Q: The target is the N-terminal domain of a Paenibacillus resolvase: MSESVMIYVRVGTQEQAEQKLCNQISECKQFAEDNDKRVAVVYNDVISANRLGERFENILDEMKTQGIDELIIHHWSRISRNVKSVDEIDQMFREQGKFIISIAD
The starting binder is a nanobody: QVQLQESGGGLVQAGGSLRLSCAASGTIDSDSIMGWYRQAPGKEREFVATIDSGGIAYYADSVKGRFTISRDNAKNTVYLQMNSLKPEDTAVYYCAVYLSPYRGLRYWGQGTQVTVSS

Co-folded model of the target and the binder:
Amino acid sequence: MSESVMIYVRVGTQEQAEQKLCNQISECKQFAEDNDKRVAVVYNDVISANRLGERFENILDEMKTQGIDELIIHHWSRISRNVKSVDEIDQMFREQGKFIISIAD
Amino acid sequence: QVQLQESGGGLVQAGGSLRLSCAASGTIDSDSIMGWYRQAPGKEREFVATIDSGGIAYYADSVKGRFTISRDNAKNTVYLQMNSLKPEDTAVYYCAVYLSPYRGLRYWGQGTQVTVSS
Repeated sequence: MSESVMIYVRVGTQEQAEQKLCNQISECKQFAEDNDKRVAVVYNDVISANRLGERFENILDEMKTQGIDELIIHHWSRISRNVKSVDEIDQMFREQGKFIISIAD
Repeated sequence: QVQLQESGGGLVQAGGSLRLSCAASGTIDSDSIMGWYRQAPGKEREFVATIDSGGIAYYADSVKGRFTISRDNAKNTVYLQMNSLKPEDTAVYYCAVYLSPYRGLRYWGQGTQVTVSS
């Protein structure tokens, strides 16, 4: 049975947000399919989310509940341009044996 | 492209120790992450420990202080030293490797049985 993954995508502007999110989701789903992964959950955000760490803590909790180890994102810059924040999120996941996989990096 | 072979499993009394080994054949990326997962009968597979090529290790809470992961990059081999074993550690232990932690498939070994008797 194929392993399941989750997807997270984000756009930082409301202009054409629906199309931009759709494009990111489509690319992440194609990557999952190409690697024989089933997509269990898709998370998406429009505009900068305050408390990014809290958002990813909630995603991590759900990954633990569903027994899912991999979160697919489009590009780390879609998460944050702050290197310290990116490193902290990556470490938070790795401490629980979870992995964030970027398709565009 | 990578094959993983676990060894070192067996039957041990509670309080005892075992050392698992997993050798990878094929090319391993210098950014690889190697690790151990386990699956007890009737339960979901769970994370045990991972280690990157620089030696940074992470452990599940249930094994911290009792298990130590290490790796030998020259031999492409990861080890799991399991001390103070408990019956609840009984499981099939699987070796895993991410060749690039940001880019793809996780490879799995076939597993080695660890049984801890009271």
Where do they meet?

A: On target strands bearing E3, E70 and F99, the helix around R94, and nearby loops. Numbering runs sequentially along each chain. All structures and binding effects here are computed, not measured. Substitutions are always in the binder, and the residues they touch are the target's.

Q: The first step is Y98->R + L99->E + L105->I, all in CDR3. Y98 hydrogen-bonds to E70 and packs against E70 and F99, L99 has no steady partner, and L105 rests on N35. Does this bind less well than the start, our baseline?

A: Yes, less well, by prediction. No reliable pose emerges. Arginine could pair with E70, but may replace the ring's packing poorly.

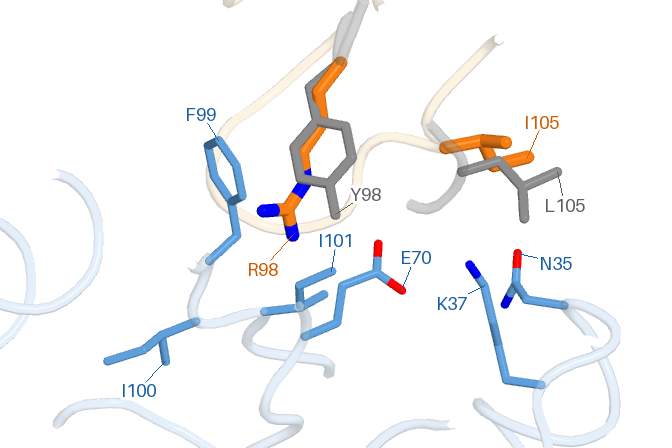
Y98->R and L105->I near target N35, E70 and F99, overlaid on the baseline pose, with old side chains gray, new ones orange and target residues blue. Dashes in these pictures mark polar contacts in a single prediction; the text goes by what most predictions agree on, which may be fewer bonds.

Q: Y58 in CDR2 lies against Q91, R94 and E95, while R106 in CDR3 forms salt bridges with E3 and D69. How does Y58->L + Y98->F + R106->W rate for affinity?

A: Strongly negative, most likely. The placement is uncertain, perhaps because a ring, a hydrogen bond and salt bridges are all given up.

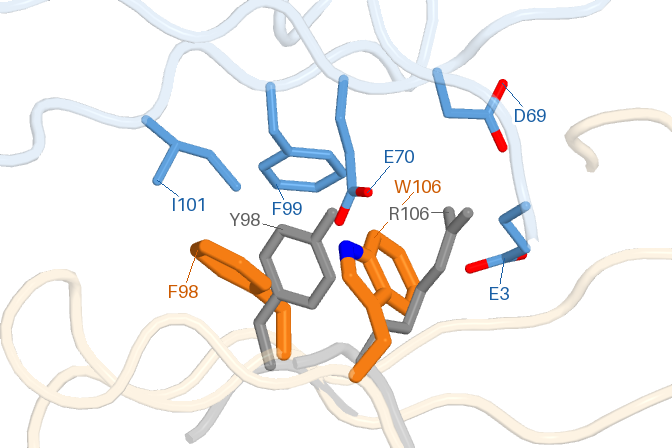
R106->W and Y98->F on the baseline pose, beside target E3, D69 and E70.

Q: I33 in CDR1 packs against F99, Y102 in CDR3 grazes the region around I101, and L105 meets N35. Does I33->E + Y102->H + L105->K improve binding?

A: Yes, it is predicted to, and becomes the baseline. E33 forms a salt bridge with R94, H102 and K105 touch only lightly, and binder G104's backbone gains a hydrogen bond to K37. Binder Y37 loses its bond to G97, R45 its pairing with E3, and Y58 its contact with Q91. Better charge matching may help, but no substitution is isolated.

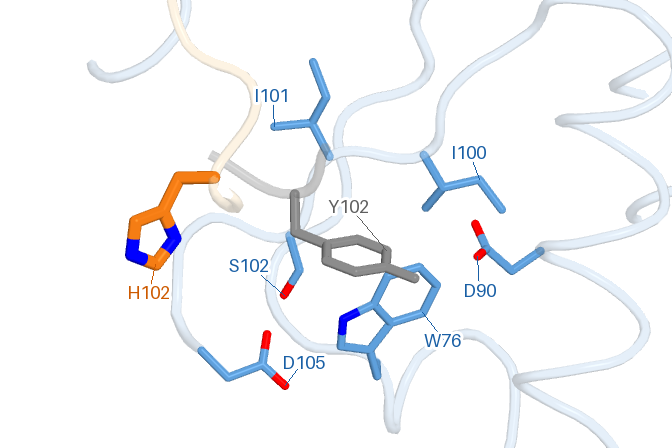
Y102->H near target I101, S102 and D105.

Q: Y58 now packs against R94 and E95, Y59 brushes E95, and R106 still pairs with E3 and D69. Is Y58->F + Y59->K + R106->Q an upgrade?

A: No, a large predicted downgrade, without a dependable pose. Neutral glutamine cannot form arginine's salt bridges, a plausible cost.

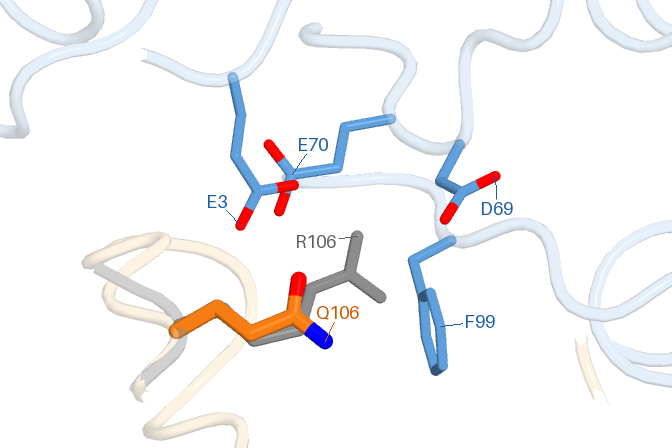
R106->Q on the baseline pose, beside target E3 and D69.

Q: D52 in CDR2 only skims R94, Y58 leans on R94 and E95, and Y98 bonds to E70. Would D52->M + Y58->V + Y98->F hold more firmly?

A: No, much less firmly in the model, which finds no clear pose. Valine is probably too short for the helix, and phenylalanine lacks the hydroxyl for E70.

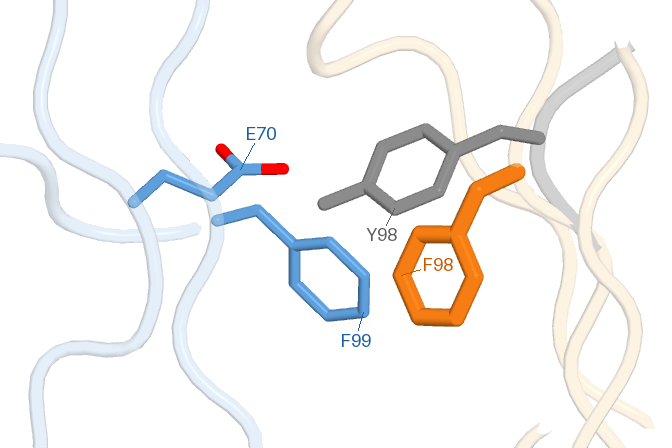
Y98->F on the baseline pose, beside target E70 and F99.

Q: E33->Q + Y98->W + R106->Y replaces the partners of R94, of E70 and F99, and of E3 and D69. Is it true that this binds more poorly?

A: Yes, far more poorly, as computed. The pose is doubtful. Losing complementary charges while adding bulky rings could explain it.

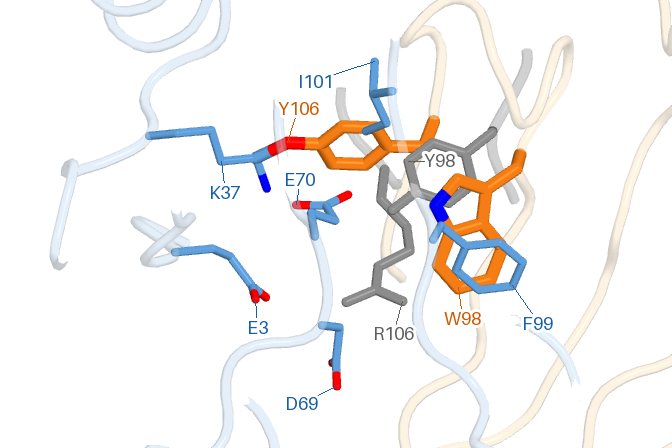
R106->Y and Y98->W near target E3, D69, E70 and F99.

Q: E33 pairs with R94, Y59 grazes E95, and Y98 engages E70 and F99. Does E33->D + Y59->S + Y98->K bind less well?

A: Yes, much less well, by prediction. D33 keeps the salt bridge and S59 the light touch. K98 pairs with E70 and packs against F99, but sits near the target's positive K37, and binder G104 loses its bond to K37. Repulsion may outweigh new contacts from binder Y37, P101 and H102.

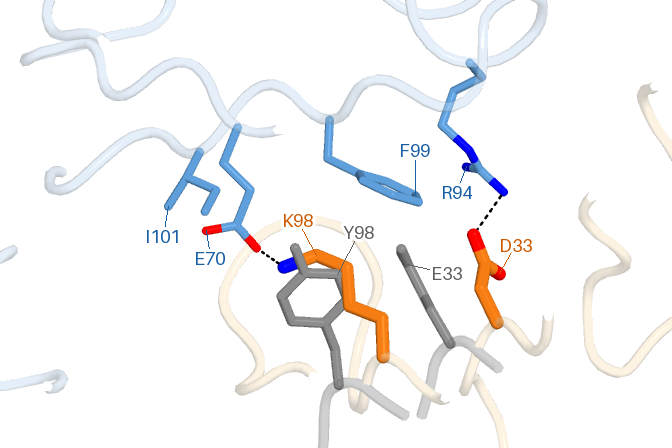
Y98->K and E33->D with target E70, R94 and F99.

Q: How does Y59->E + Y98->H rate, at those same contacts with E95, E70 and F99?

A: Negative, most likely. H98 preserves the hydrogen bond and packing, while E59 has no steady partner. The contacts leave the decline largely unexplained.

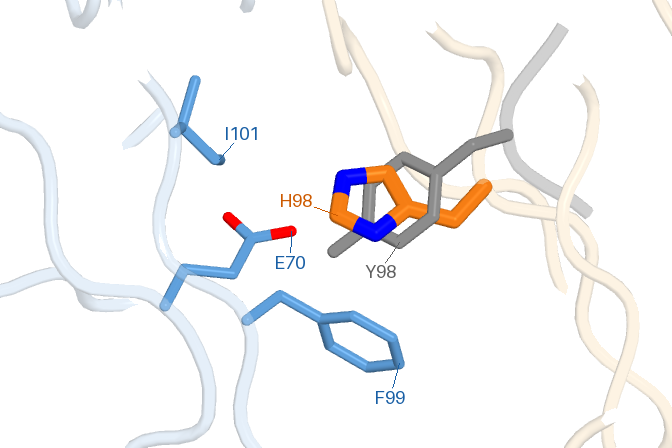
Y98->H beside target E70 and F99.

Q: Y98->K + K105->R + R106->N alters the partners of E70, E3 and D69, plus a light contact along N35, D36 and K37. Does it stick better?

A: No, predicted binding is far worse, with no settled pose. Short, neutral asparagine presumably cannot satisfy the acidic pair.

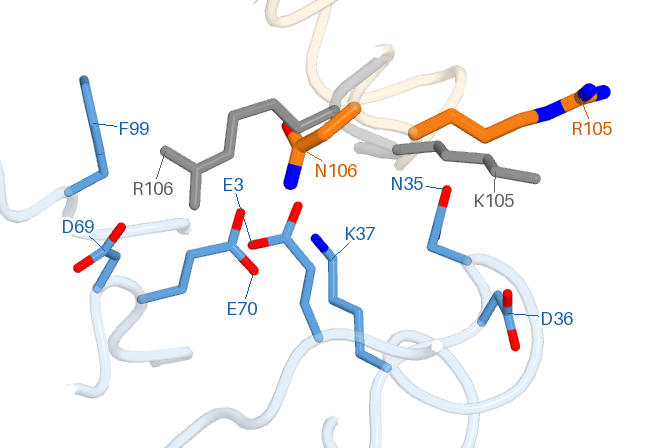
R106->N and K105->R on the baseline pose, near target E3, D36, K37 and D69.

Q: Y58->R + Y98->L replaces the rings against R94 and E95 and against E70 and F99. An upgrade?

A: No, a steep computed downgrade, and the placement is unclear. Arginine may repel R94, and leucine's side chain cannot hydrogen-bond.

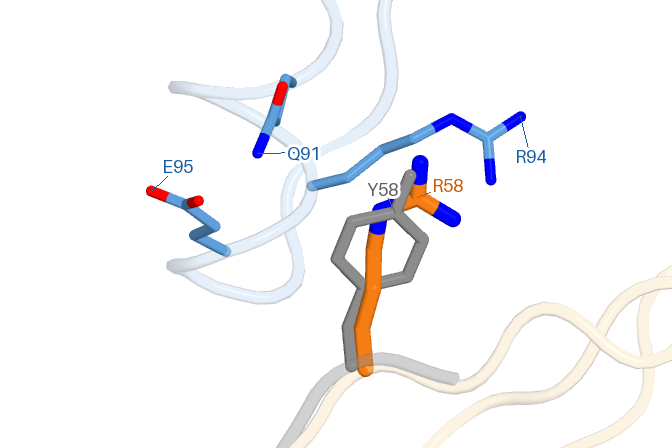
Y58->R on the baseline pose, beside target Q91, R94 and E95.

Q: D29 in CDR1 has no steady contact, and G104 bonds to K37 through its backbone. Would D29->F + G104->D hold more firmly?

A: Yes, more firmly in the model, making this the baseline. D104 keeps the backbone bond, binder K105 gains a salt bridge with D36, and Y58 regains Q91. F29 finds no steady partner. Aspartate may steady the loop and suit the nearby lysine, though either substitution could be responsible.

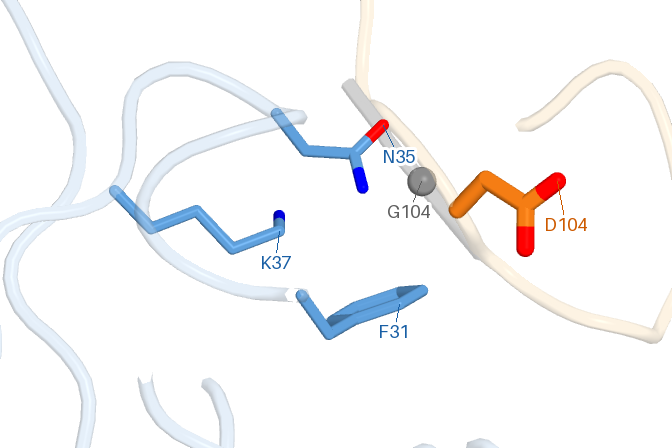
G104->D near target F31, N35 and K37.

Q: Y98 still engages E70 and F99, and H102 brushes I101 and D105. Is it true that Y98->M + H102->K binds more poorly?

A: Yes, the predicted drop is large, and no convincing pose appears. Methionine offers neither a ring nor a hydroxyl, which may matter.

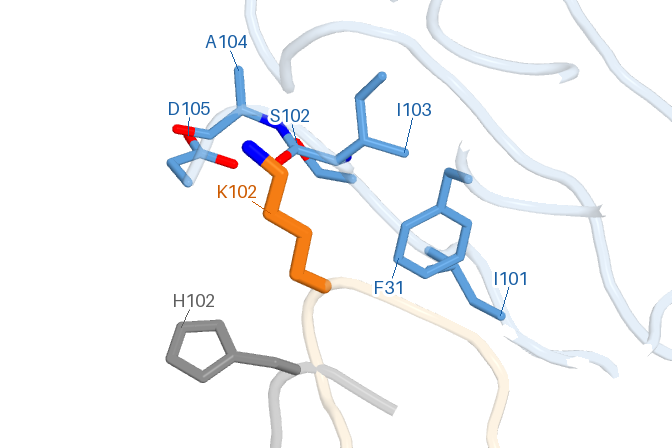
H102->K on the baseline pose, near target I101 and D105.

Q: T50 in CDR2 skims F99, D104 bonds to K37, and R106 pairs with E3 and D69. Does T50->L + D104->F + R106->I bind less well?

A: Yes, far less well, as computed. The pose is unreliable, possibly because hydrophobic side chains now face charged groups.

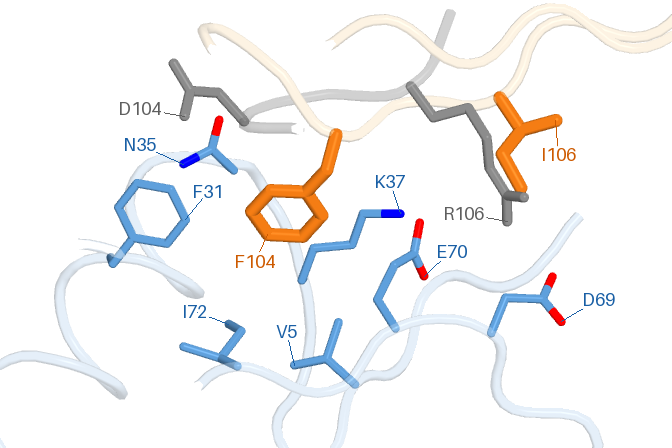
D104->F and R106->I near target F31, K37 and D69.

Q: E33 now only grazes F99, and D104 bonds to K37. R103 pairs with D90, packs against F99 and I101, and bonds to I100's backbone, despite lying near the positive R94. How does E33->N + R103->Q + D104->P rate?

A: Strongly negative, most likely. N33 packs against F99, and P104 against F31 and N35 while keeping the backbone bond. But Q103 has no steady contact, and binder D52, K105 and Y58 lose R94, D36 and Q91 respectively. The added packing apparently cannot compensate.

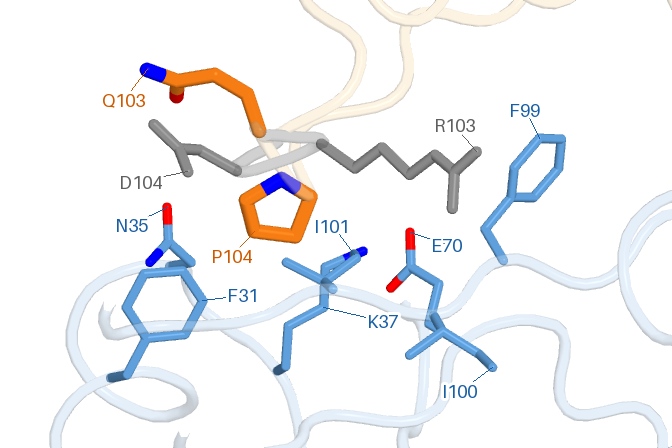
D104->P and R103->Q near target F31, N35, F99 and I101.

Q: T50->W + Y98->L changes a light and a close neighbor of F99, the latter also bonded to E70. Does it improve binding?

A: No, predicted binding is much worse, with no trustworthy pose. Tryptophan may crowd the site as leucine abandons the hydrogen bond.

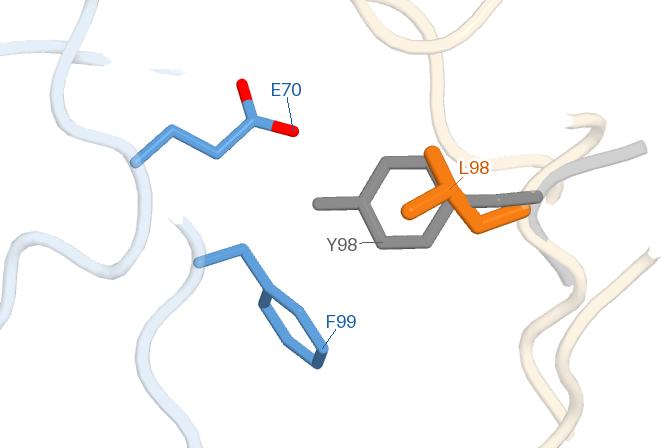
Y98->L on the baseline pose, beside target E70 and F99.

Q: Y58->Q + Y98->Q + H102->V changes the contacts with Q91, R94 and E95, with E70 and F99, and the faint ones with I101 and D105. An upgrade?

A: No, a major predicted downgrade, and the pose is unresolved. Glutamine can hydrogen-bond, but probably lacks the broad packing face of these tyrosines.

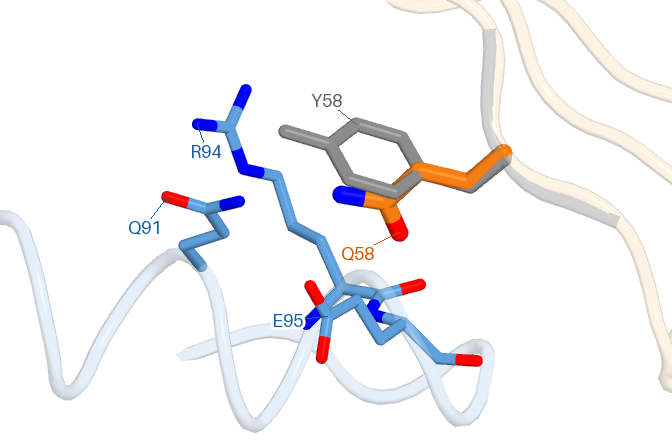
Y58->Q on the baseline pose, beside target Q91, R94 and E95.

Q: Y58 rests on Q91, R94 and E95, and D104 bonds to K37. Would Y58->F + D104->G hold more firmly?

A: No, less firmly in the model. F58 keeps R94 and E95 but loses Q91, while G104 retains the backbone bond. The missing hydroxyl or a looser loop could be the cause.

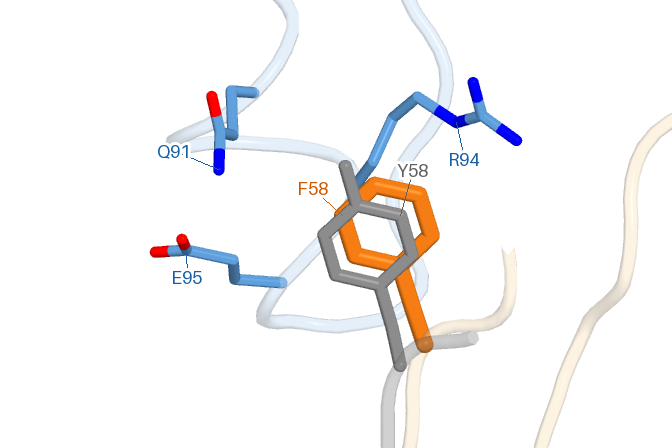
Y58->F beside target Q91, R94 and E95.

Q: Which design comes out best?

A: The one carrying D29->F + I33->E + Y102->H + G104->D + L105->K: QVQLQESGGGLVQAGGSLRLSCAASGTIFSDSEMGWYRQAPGKEREFVATIDSGGIAYYADSVKGRFTISRDNAKNTVYLQMNSLKPEDTAVYYCAVYLSPHRDKRYWGQGTQVTVSS
It is predicted to bind far better than the start, with a moderately confident interface.

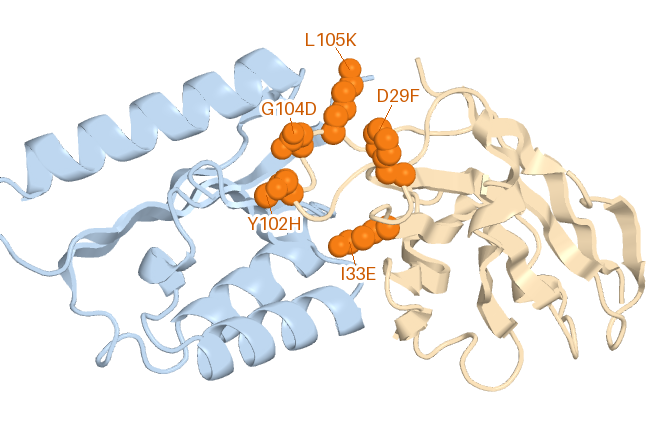
The final complex, target pale blue and binder pale orange, with side chains that differ from the start as orange spheres.

Q: What does this target want from a binder?

A: The predictions favor aromatic packing surrounded by matched charges. On the binder, that means tyrosine at 98 for E70 and F99, tyrosine at 58 for the R94 helix, arginine at 106 for E3 and D69, and arginine at 103 for D90, F99 and I101. Binder D52 pairs with R94, K105 with D36, and the backbone at 104 bonds to K37. In the framework, F47 covers Q96 and G97, and W108 bonds to E3.

The predictions disfavor replacing those tyrosines, neutralizing those arginines, or putting a positive charge at 98, near the target's K37. The gains come from changing binder positions around that core. Since substitutions always come in groups, each position's share remains an inference.